Nanobody variants against a cytochrome c domain-containing protein

The target was a cytochrome c domain-containing protein from Actinomycetota.

Target sequence: MRPHPLFAIAALLLAGACAGSPPPVPGADSGTADPVLVEGRGVWARSCSSCHAPDGSGGRGPSLRAMVERFPDSIDQMALVTEGRRGMPAFGGRYSDAEILAVVRYTREVLGTAPHPAGS

Starting nanobody sequence: QLQLVESGGGLVQAGGSMRLSCAASGFPDKTLMGWHRQAPGKQRELVAKILGYETRYDDSVKGRFTISRDNTKNTVYLQMNSLKVEDTAVYYCAATLYSWIGPTYYWGQGTQVTVSS

In silico complex, binder last:
Amino acid sequence: MRPHPLFAIAALLLAGACAGSPPPVPGADSGTADPVLVEGRGVWARSCSSCHAPDGSGGRGPSLRAMVERFPDSIDQMALVTEGRRGMPAFGGRYSDAEILAVVRYTREVLGTAPHPAGS
Amino acid sequence: QLQLVESGGGLVQAGGSMRLSCAASGFPDKTLMGWHRQAPGKQRELVAKILGYETRYDDSVKGRFTISRDNTKNTVYLQMNSLKVEDTAVYYCAATLYSWIGPTYYWGQGTQVTVSS
Repeated sequence: MRPHPLFAIAALLLAGACAGSPPPVPGADSGTADPVLVEGRGVWARSCSSCHAPDGSGGRGPSLRAMVERFPDSIDQMALVTEGRRGMPAFGGRYSDAEILAVVRYTREVLGTAPHPAGS
Repeated sequence: QLQLVESGGGLVQAGGSMRLSCAASGFPDKTLMGWHRQAPGKQRELVAKILGYETRYDDSVKGRFTISRDNTKNTVYLQMNSLKVEDTAVYYCAATLYSWIGPTYYWGQGTQVTVSS
């Protein structure tokens, strides 16, 4: 019987899944994505995902998937991100108000509505 | 020393306009600031708040009132247009500072706005 290297290659294709990437902004594939949310995903990836997990499920920091319930008015979430608190750095000196709005919107509108991984 | 000082209140006829100012001292540049009002016999209620360029308004004033901030003067403004008798109240400048134990609210002394028919 001939060895079948194609089965080994086909089995390795399943290893390409990237569970660590932040959820994409809706409309990114069609060019209709809200540019504020695209900017927010960038800030998220750079400064937030290491503590809150890429999908916002939590790690060293708490889950951020219920931010609309916790802060019904997003301006209060923005104020918290700007000022920080114990265990979370203040981002007001590092990011502009527009960048803080962008990441806050991303947590609320993308992470809060993204599909959970299997078994969550 | 943290201080909020309101000015610009007074008497105005219904349909008129008035601008309130709040000089803030000792607060960080990126502090959540706002205006509240208290009519006689009522609880104090939010009118508007601002953080950077983000604003929020109570539905009763939306389209008539505009909150703004001059960061070079550390001053918050409330432009009030199309004033109604129902807008008569003491108007308070407010600041919210967050810490690990939660928000702390700071208030000015208040300025009276009276709208006559």

All structures and binding outcomes here were estimated computationally, and none was measured.

Assessed Ser99Met in CDR3 (residues numbered sequentially along each chain); the binder was predicted to outperform the starting design. Ser99 had only grazed target Arg85, whereas Met99 made a backbone hydrogen bond to target Glu83. Binder Leu97 replaced Tyr98 against that glutamate, Ile101 gained a backbone hydrogen bond to target Arg85, and Lys30 lost its bond to the backbone of target Tyr95. The benefit may have come from a reseated loop more than from methionine itself. This design became the template for further mutations.

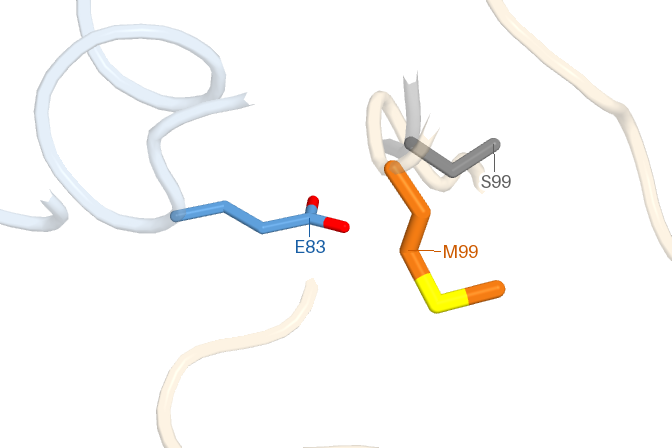
Ser99Met beside target Glu83, with the old side chain in gray, the new one in orange and the target in blue. In every panel, a dashed line is a polar contact in that particular model; the text follows the consensus of the predictions, so the two can differ.

As a variant of the template, Ile50Trp was predicted to be a far weaker binder. Ile50, in CDR2, had made only marginal contact with target Ile75, and the mutant could not be placed reliably on the target. So slight a contact did not explain the loss, though the bulky indole may have distorted CDR2. The template was kept.

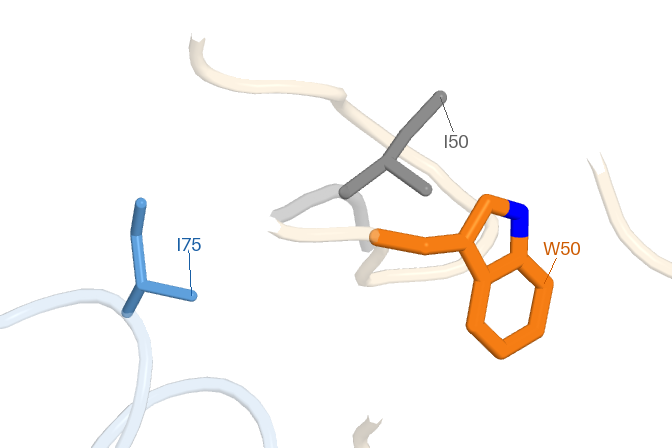
Ile50Trp with target Ile75.

When Lys49Val/Gly52Asn/Arg56Thr/Ile101Gln was introduced, the modelled complex was far weaker, with no dependable binding geometry. In the template, binder Lys49 formed salt bridges with target Asp73 and Asp76, while Arg56 paired with target Asp73 and hydrogen-bonded to target Ser74. Stripping the positive charges from opposite this acidic patch was a plausible cause, but could not be separated from the changes at binder positions 52 and 101. The set was dropped.

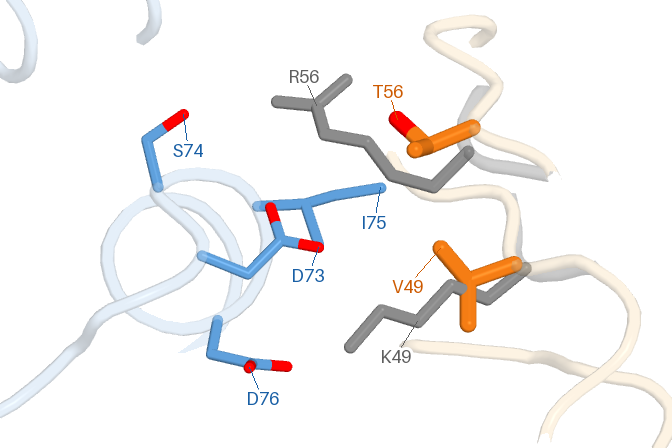
Arg56Thr and Lys49Val, overlaid on the template's pose, with target Asp73, Ser74, Ile75 and Asp76.

Under Leu51Glu, predicted affinity for the target fell sharply. Leu51 in CDR2 had rested on target Ile75, Met78 and Ala79, the nonpolar face of a helix. The mutant gave no trustworthy pose, probably because burying a carboxylate there would strip away its water without offering a countercharge. Leucine stayed.

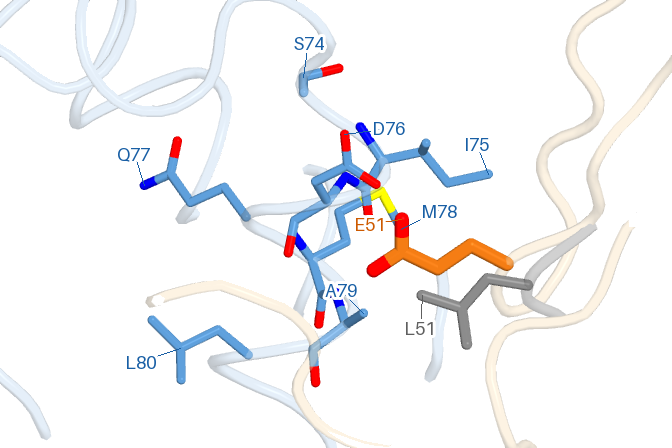
Leu51Glu, overlaid on the template's pose, with target residues Ser74 through Leu80.

Assessed Leu97Asp/Trp100Tyr in CDR3; the binder was computed to perform like the template. Leu97 had packed against target Glu83, and Asp97 put a like charge near it instead. Tyr100, like the tryptophan before it, only skimmed target Arg85. Binder Met99 lost its backbone bond to target Glu83, while Tyr98 gained packing and a hydrogen bond with target Asp76. Gains and losses may have cancelled, and the template was unchanged.

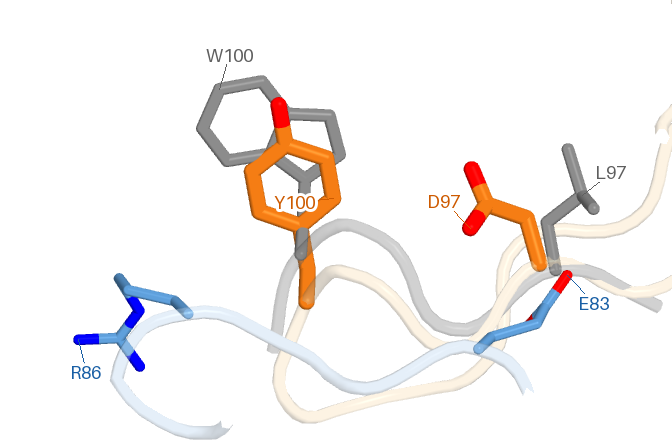
Trp100Tyr and Leu97Asp with target Glu83 and Arg86.

As a variant of the template, Lys30Glu was predicted to bind more weakly. Lys30 in CDR1 had lain against target Thr82, hydrogen-bonded to the backbone of target Gly92 and formed a salt bridge with target Asp97. Glu30 touched target Thr82 and Gly92 without those polar bonds, as might be expected when a positive hydrogen-bond donor becomes an acid. Binder Leu97 and Met99 also lost their contacts with target Glu83. The mutation was not kept.

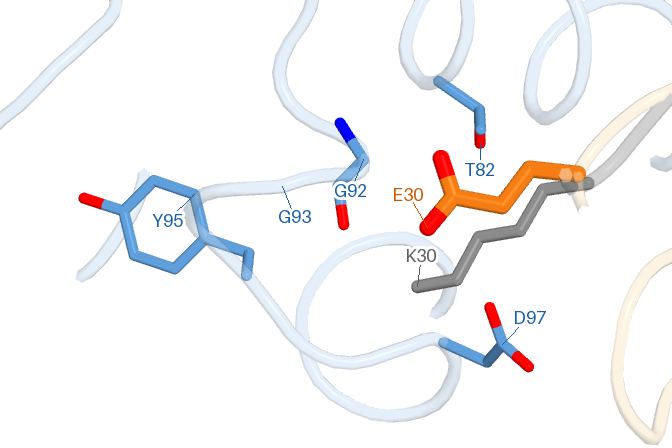
Lys30Glu with target Thr82, Gly92, Gly93, Tyr95 and Asp97.

When Ile50Trp/Gly52Asn was introduced, the predicted complex was far weaker and its arrangement uncertain. The original CDR2 residues had been peripheral, Ile50 brushing target Ile75 and Gly52 brushing target Asp97. Since Ile50Trp alone had already caused a large loss, the tryptophan was probably enough to account for this one, and Asn52 did not rescue it. Neither was carried forward.

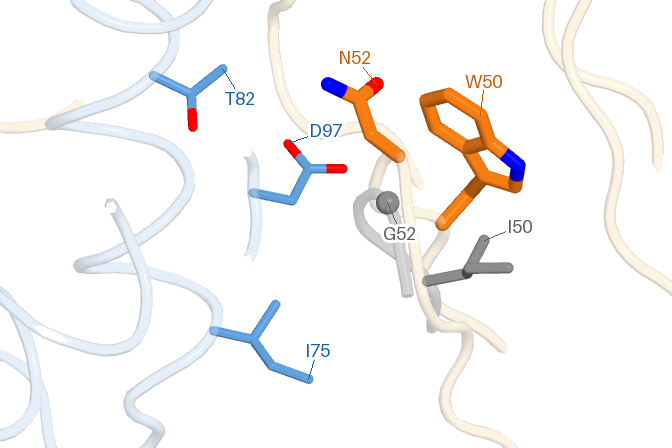
Gly52Asn and Ile50Trp with target Ile75, Thr82 and Asp97.

Under Lys30Thr, computed affinity went down. Threonine still met target Thr82, but the hydrogen bond to target Gly92 and the salt bridge to target Asp97 were gone. Binder Lys49 also lost its bridge to target Asp73, and Met99 its backbone bond to target Glu83. With a neutral replacement falling short as an acidic one had, lysine's reach and positive tip seemed useful in their own right. Lys30 was retained.

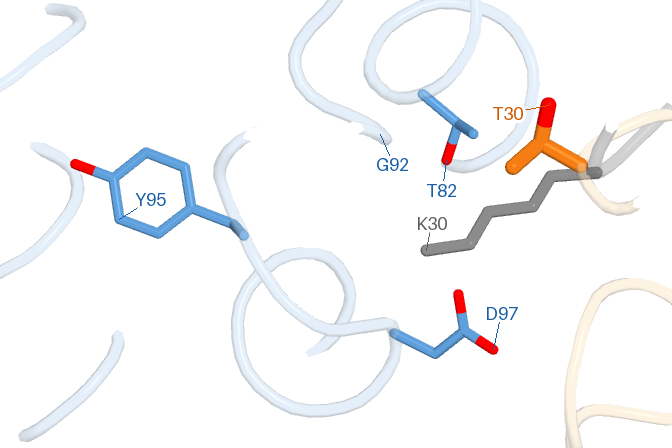
Lys30Thr with target Thr82, Gly92, Tyr95 and Asp97.

Assessed Lys49His/Glu54Trp/Arg56Tyr/Tyr98Thr; the binder was predicted to underperform the template by a wide margin, and no credible pose emerged. The mutations replaced the salt-bridge partners of target Asp73 and Asp76, put a large ring where Glu54 had met target Ile75, Met78 and Leu101, and removed the ring lying on target Ala79 and Leu80. Lost charge pairing, crowding and lost packing could each have contributed. The template stood.

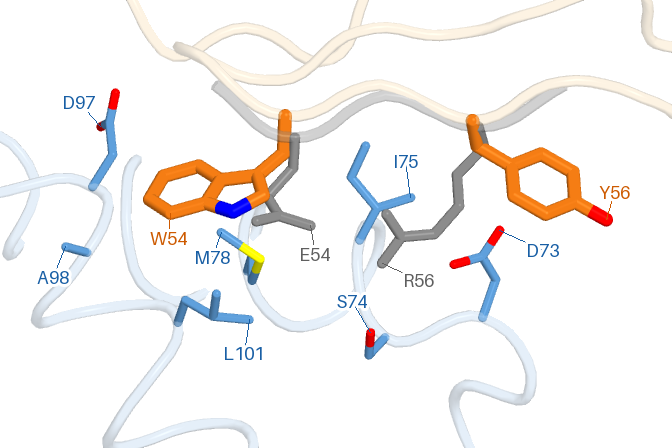
Glu54Trp and Arg56Tyr, overlaid on the template's pose, with target residues including Asp73, Ser74, Ile75, Met78 and Leu101.

As a variant of the template, Leu32Phe/Arg56Ile/Tyr98Asp/Ile101Leu was modelled as a much weaker binder, without a well-defined position on the target. Leu32 in CDR1 had fitted against target Ile75, Asp76 and Ala79, where phenylalanine may have been too large. Ile56 could not replace arginine's salt bridge to target Asp73, and Asp98 would have brought negative charge toward a helix already carrying acids. No single cause was isolated, and the set was discarded.

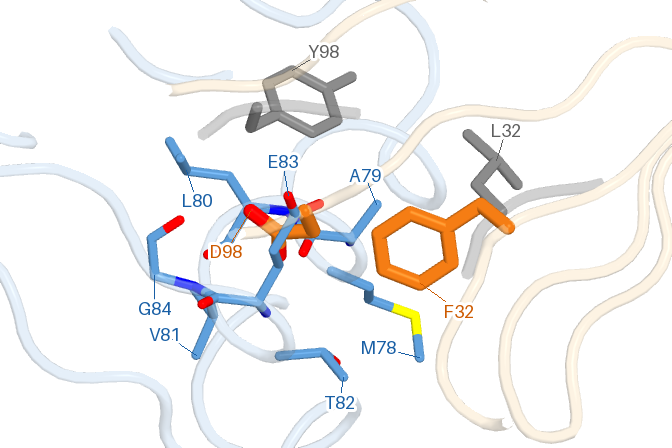
Tyr98Asp and Leu32Phe, overlaid on the template's pose, with target residues Met78 through Gly84.

When Leu51Ile was introduced, the complex was predicted to be weaker. Isoleucine kept leucine's contacts with target Ile75, Met78 and Ala79 and added target Thr82, while binder Met99 lost its backbone bond to target Glu83. That bond had also disappeared under Leu97Asp/Trp100Tyr at no net cost, so the contacts did not clearly explain the result. Leu51 remained in the template.

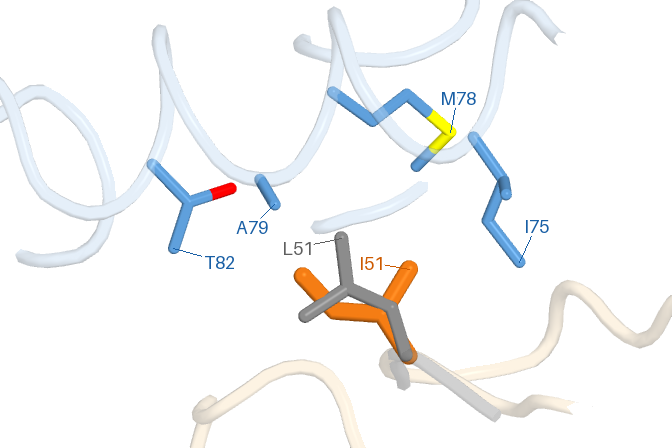
Leu51Ile with target Ile75, Met78, Ala79 and Thr82.

Under Leu32Ala, predicted affinity dropped. Where leucine had covered target Ile75, Asp76 and Ala79, alanine scarcely reached the last of these. Elsewhere, binder Lys49 gained packing on target Asp73, Tyr98 took over from Leu97 against target Glu83, and Ile101 lost its backbone bond to target Arg85. The methyl group probably left the helix face underpacked, and the mutation was set aside.

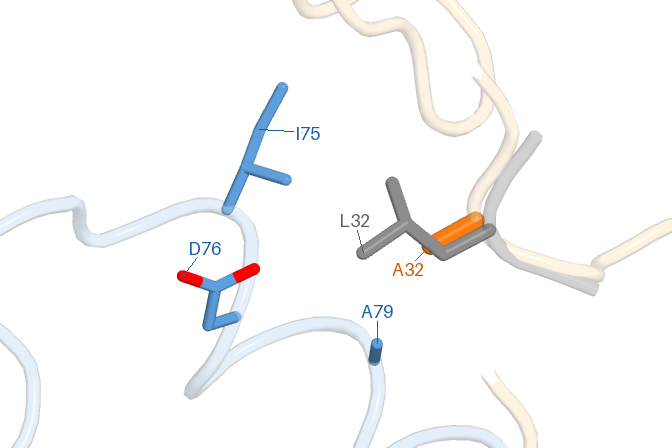
Leu32Ala with target Ile75, Asp76 and Ala79.

Assessed Tyr53Asn/Ile101Asp; the binder was predicted to outperform the template. At position 53 in CDR2, tyrosine and asparagine alike hardly met target Asp97. In CDR3, the backbone hydrogen bond from Ile101 to target Arg85 gave way to a salt bridge from Asp101 to target Arg86, and binder Leu97 came off target Glu83. The new charge pair was the likelier source of the gain, although neither mutation was tested alone. This design became the template.

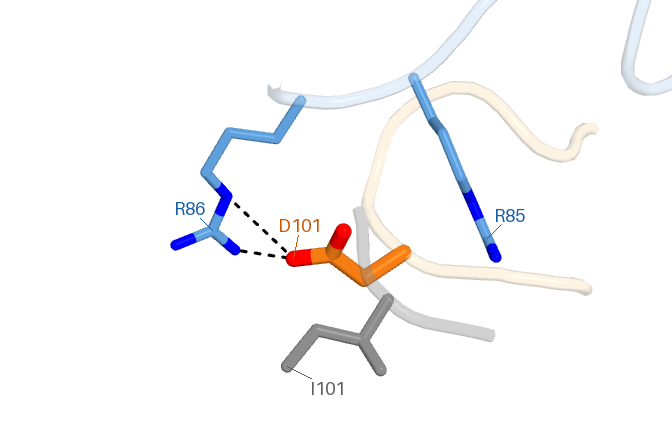
Ile101Asp with target Arg85 and Arg86.

As a variant of that template, Pro28Ser/Glu54Leu/Thr96His/Met99Ser was computed to be a stronger binder. Leu54 kept glutamate's contacts with target Ile75 and Met78, though not Leu101, and offered that nonpolar surface an uncharged side chain. Ser28, replacing a proline with no steady contact, only approached target Glu83, and His96 touched it as lightly as threonine had. Back to serine, position 99 gave up its backbone bond to target Glu83 and rested on target Arg85.

Unmutated binder residues shifted too. Trp100 settled against target His52 and Pro62 in a largely nonpolar site, and Thr31 hydrogen-bonded to target Glu83, while Lys30 lost its salt bridge to target Asp97 and Tyr98 its backbone bond to target Glu83. Better nonpolar packing may have outweighed these losses, but no one mutation could be credited. All four went into the new template.

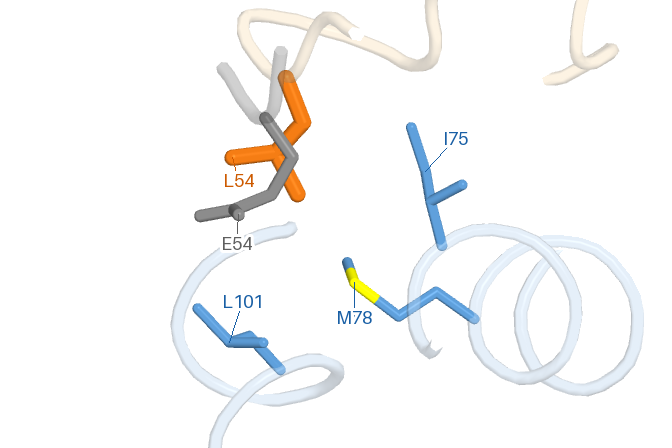
Glu54Leu with target Ile75, Met78 and Leu101.

When Gly52Phe/Leu54Ile/Leu97Gln/Trp100Ile was introduced, the modelled complex was about as tight as before. Phe52 packed against target Met78, Thr82 and Asp97, where glycine had offered almost nothing, and Ile54 kept leucine's contacts. Gln97 just reached target Arg85, where Leu97 had lacked a steady partner. Ile100 left the tryptophan's site at target His52, Pro62, Leu64, Leu80 and Met88 for target Met67 and Arg70, and binder Lys30 regained its bridge to target Asp97. The added contacts may have offset the loss of the indole. The template was not replaced.

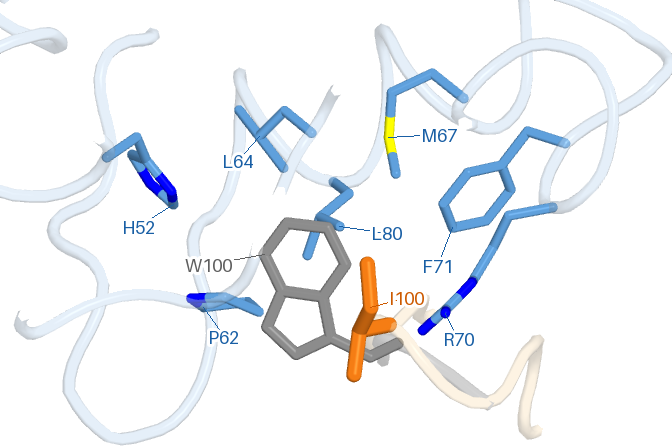
Trp100Ile with target His52, Pro62, Leu64, Met67, Arg70, Phe71 and Leu80.

Under Lys49Asn/Thr55Phe/Tyr98Trp/Trp100Ile, predicted affinity fell steeply, and the binder's placement became unreliable. Asn49 lacked the charge that had paired with target Asp73 and Asp76. Trp98 replaced a tyrosine that had hydrogen-bonded to target Asp76 and lain on target Ala79 and Leu80, while Thr55 had been only at the edge of target Ile75. Because Trp100Ile had been tolerated in other company, suspicion fell more on the remaining mutations. None was adopted.

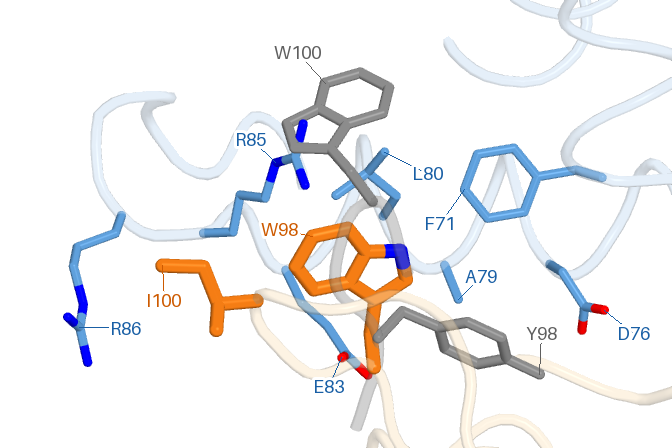
Tyr98Trp and Trp100Ile with target residues including Phe71, Asp76, Ala79, Leu80 and Glu83.

Assessed Leu51Ile again, now on the updated template; the binder was predicted to perform about equally. Isoleucine met target Ile75, Met78 and Ala79 just as leucine had, and binder Leu54 gained contact with target Leu101. The earlier penalty for this mutation therefore seemed to depend on the surrounding sequence. Leucine was kept.

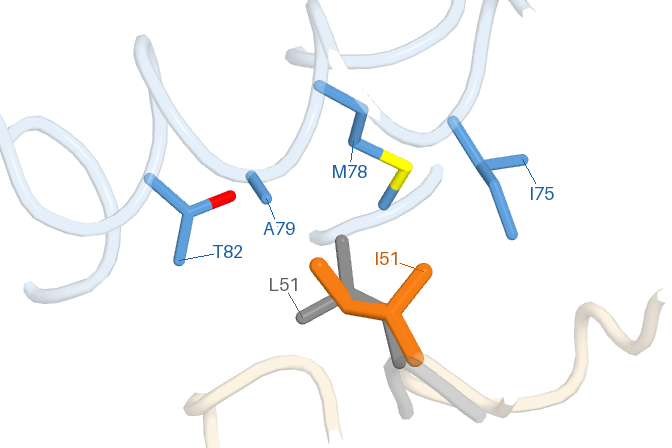
Leu51Ile with target Ile75, Met78, Ala79 and Thr82.

The best design overall was the template that differed from the start by Pro28Ser/Tyr53Asn/Glu54Leu/Thr96His/Ile101Asp, position 99 having returned to serine. It was predicted to bind far better than the starting nanobody, with a confidently modelled interface.

Final sequence: QLQLVESGGGLVQAGGSMRLSCAASGFSDKTLMGWHRQAPGKQRELVAKILGNLTRYDDSVKGRFTISRDNTKNTVYLQMNSLKVEDTAVYYCAAHLYSWDGPTYYWGQGTQVTVSS

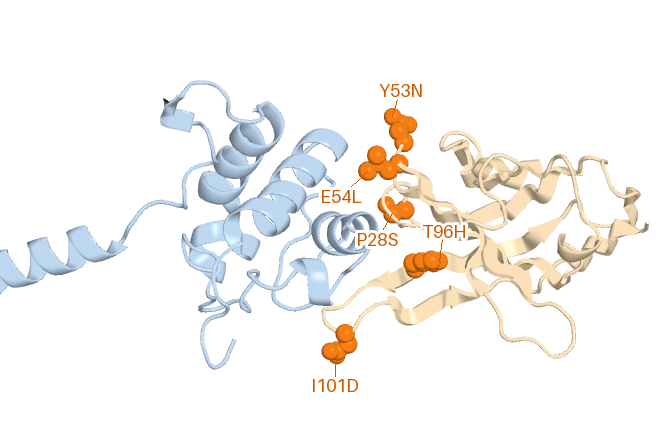
The whole final complex, with the target in pale blue, the binder in pale orange and side chains that differ from the start as orange spheres.

Taken together, the predictions favored a binder that covered the target's helix face at Ile75, Met78 and Ala79 with medium-sized aliphatic side chains. Leucine served at binder positions 32, 51 and 54, with isoleucine tolerated at 51 and 54 in some backgrounds. Beside that core they favored positive charge, with binder Lys49 and Arg56 facing the acidic patch of target Asp73 and Asp76. Every design that replaced either was predicted to be far weaker, though each carried other mutations too. At binder position 30, lysine reaching the backbone of target Gly92 was preferred to glutamate or threonine, while its salt bridge appeared dispensable.

The best model also had binder Thr31 hydrogen-bonded to target Glu83, Tyr98 across target Asp76, Ala79 and Leu80, Ser99 on target Arg85, and Trp100 in the nonpolar site around target Pro62 and Leu64, although positions 99 and 100 accepted other residues. An acid at binder position 101 may have helped, but its bridge to target Arg86 was not among the final contacts. Within the binder, the predictions argued against a negative charge at 51, a side chain as small as alanine at 32, tryptophan at 50, and giving up the basic residues at 30, 49 and 56.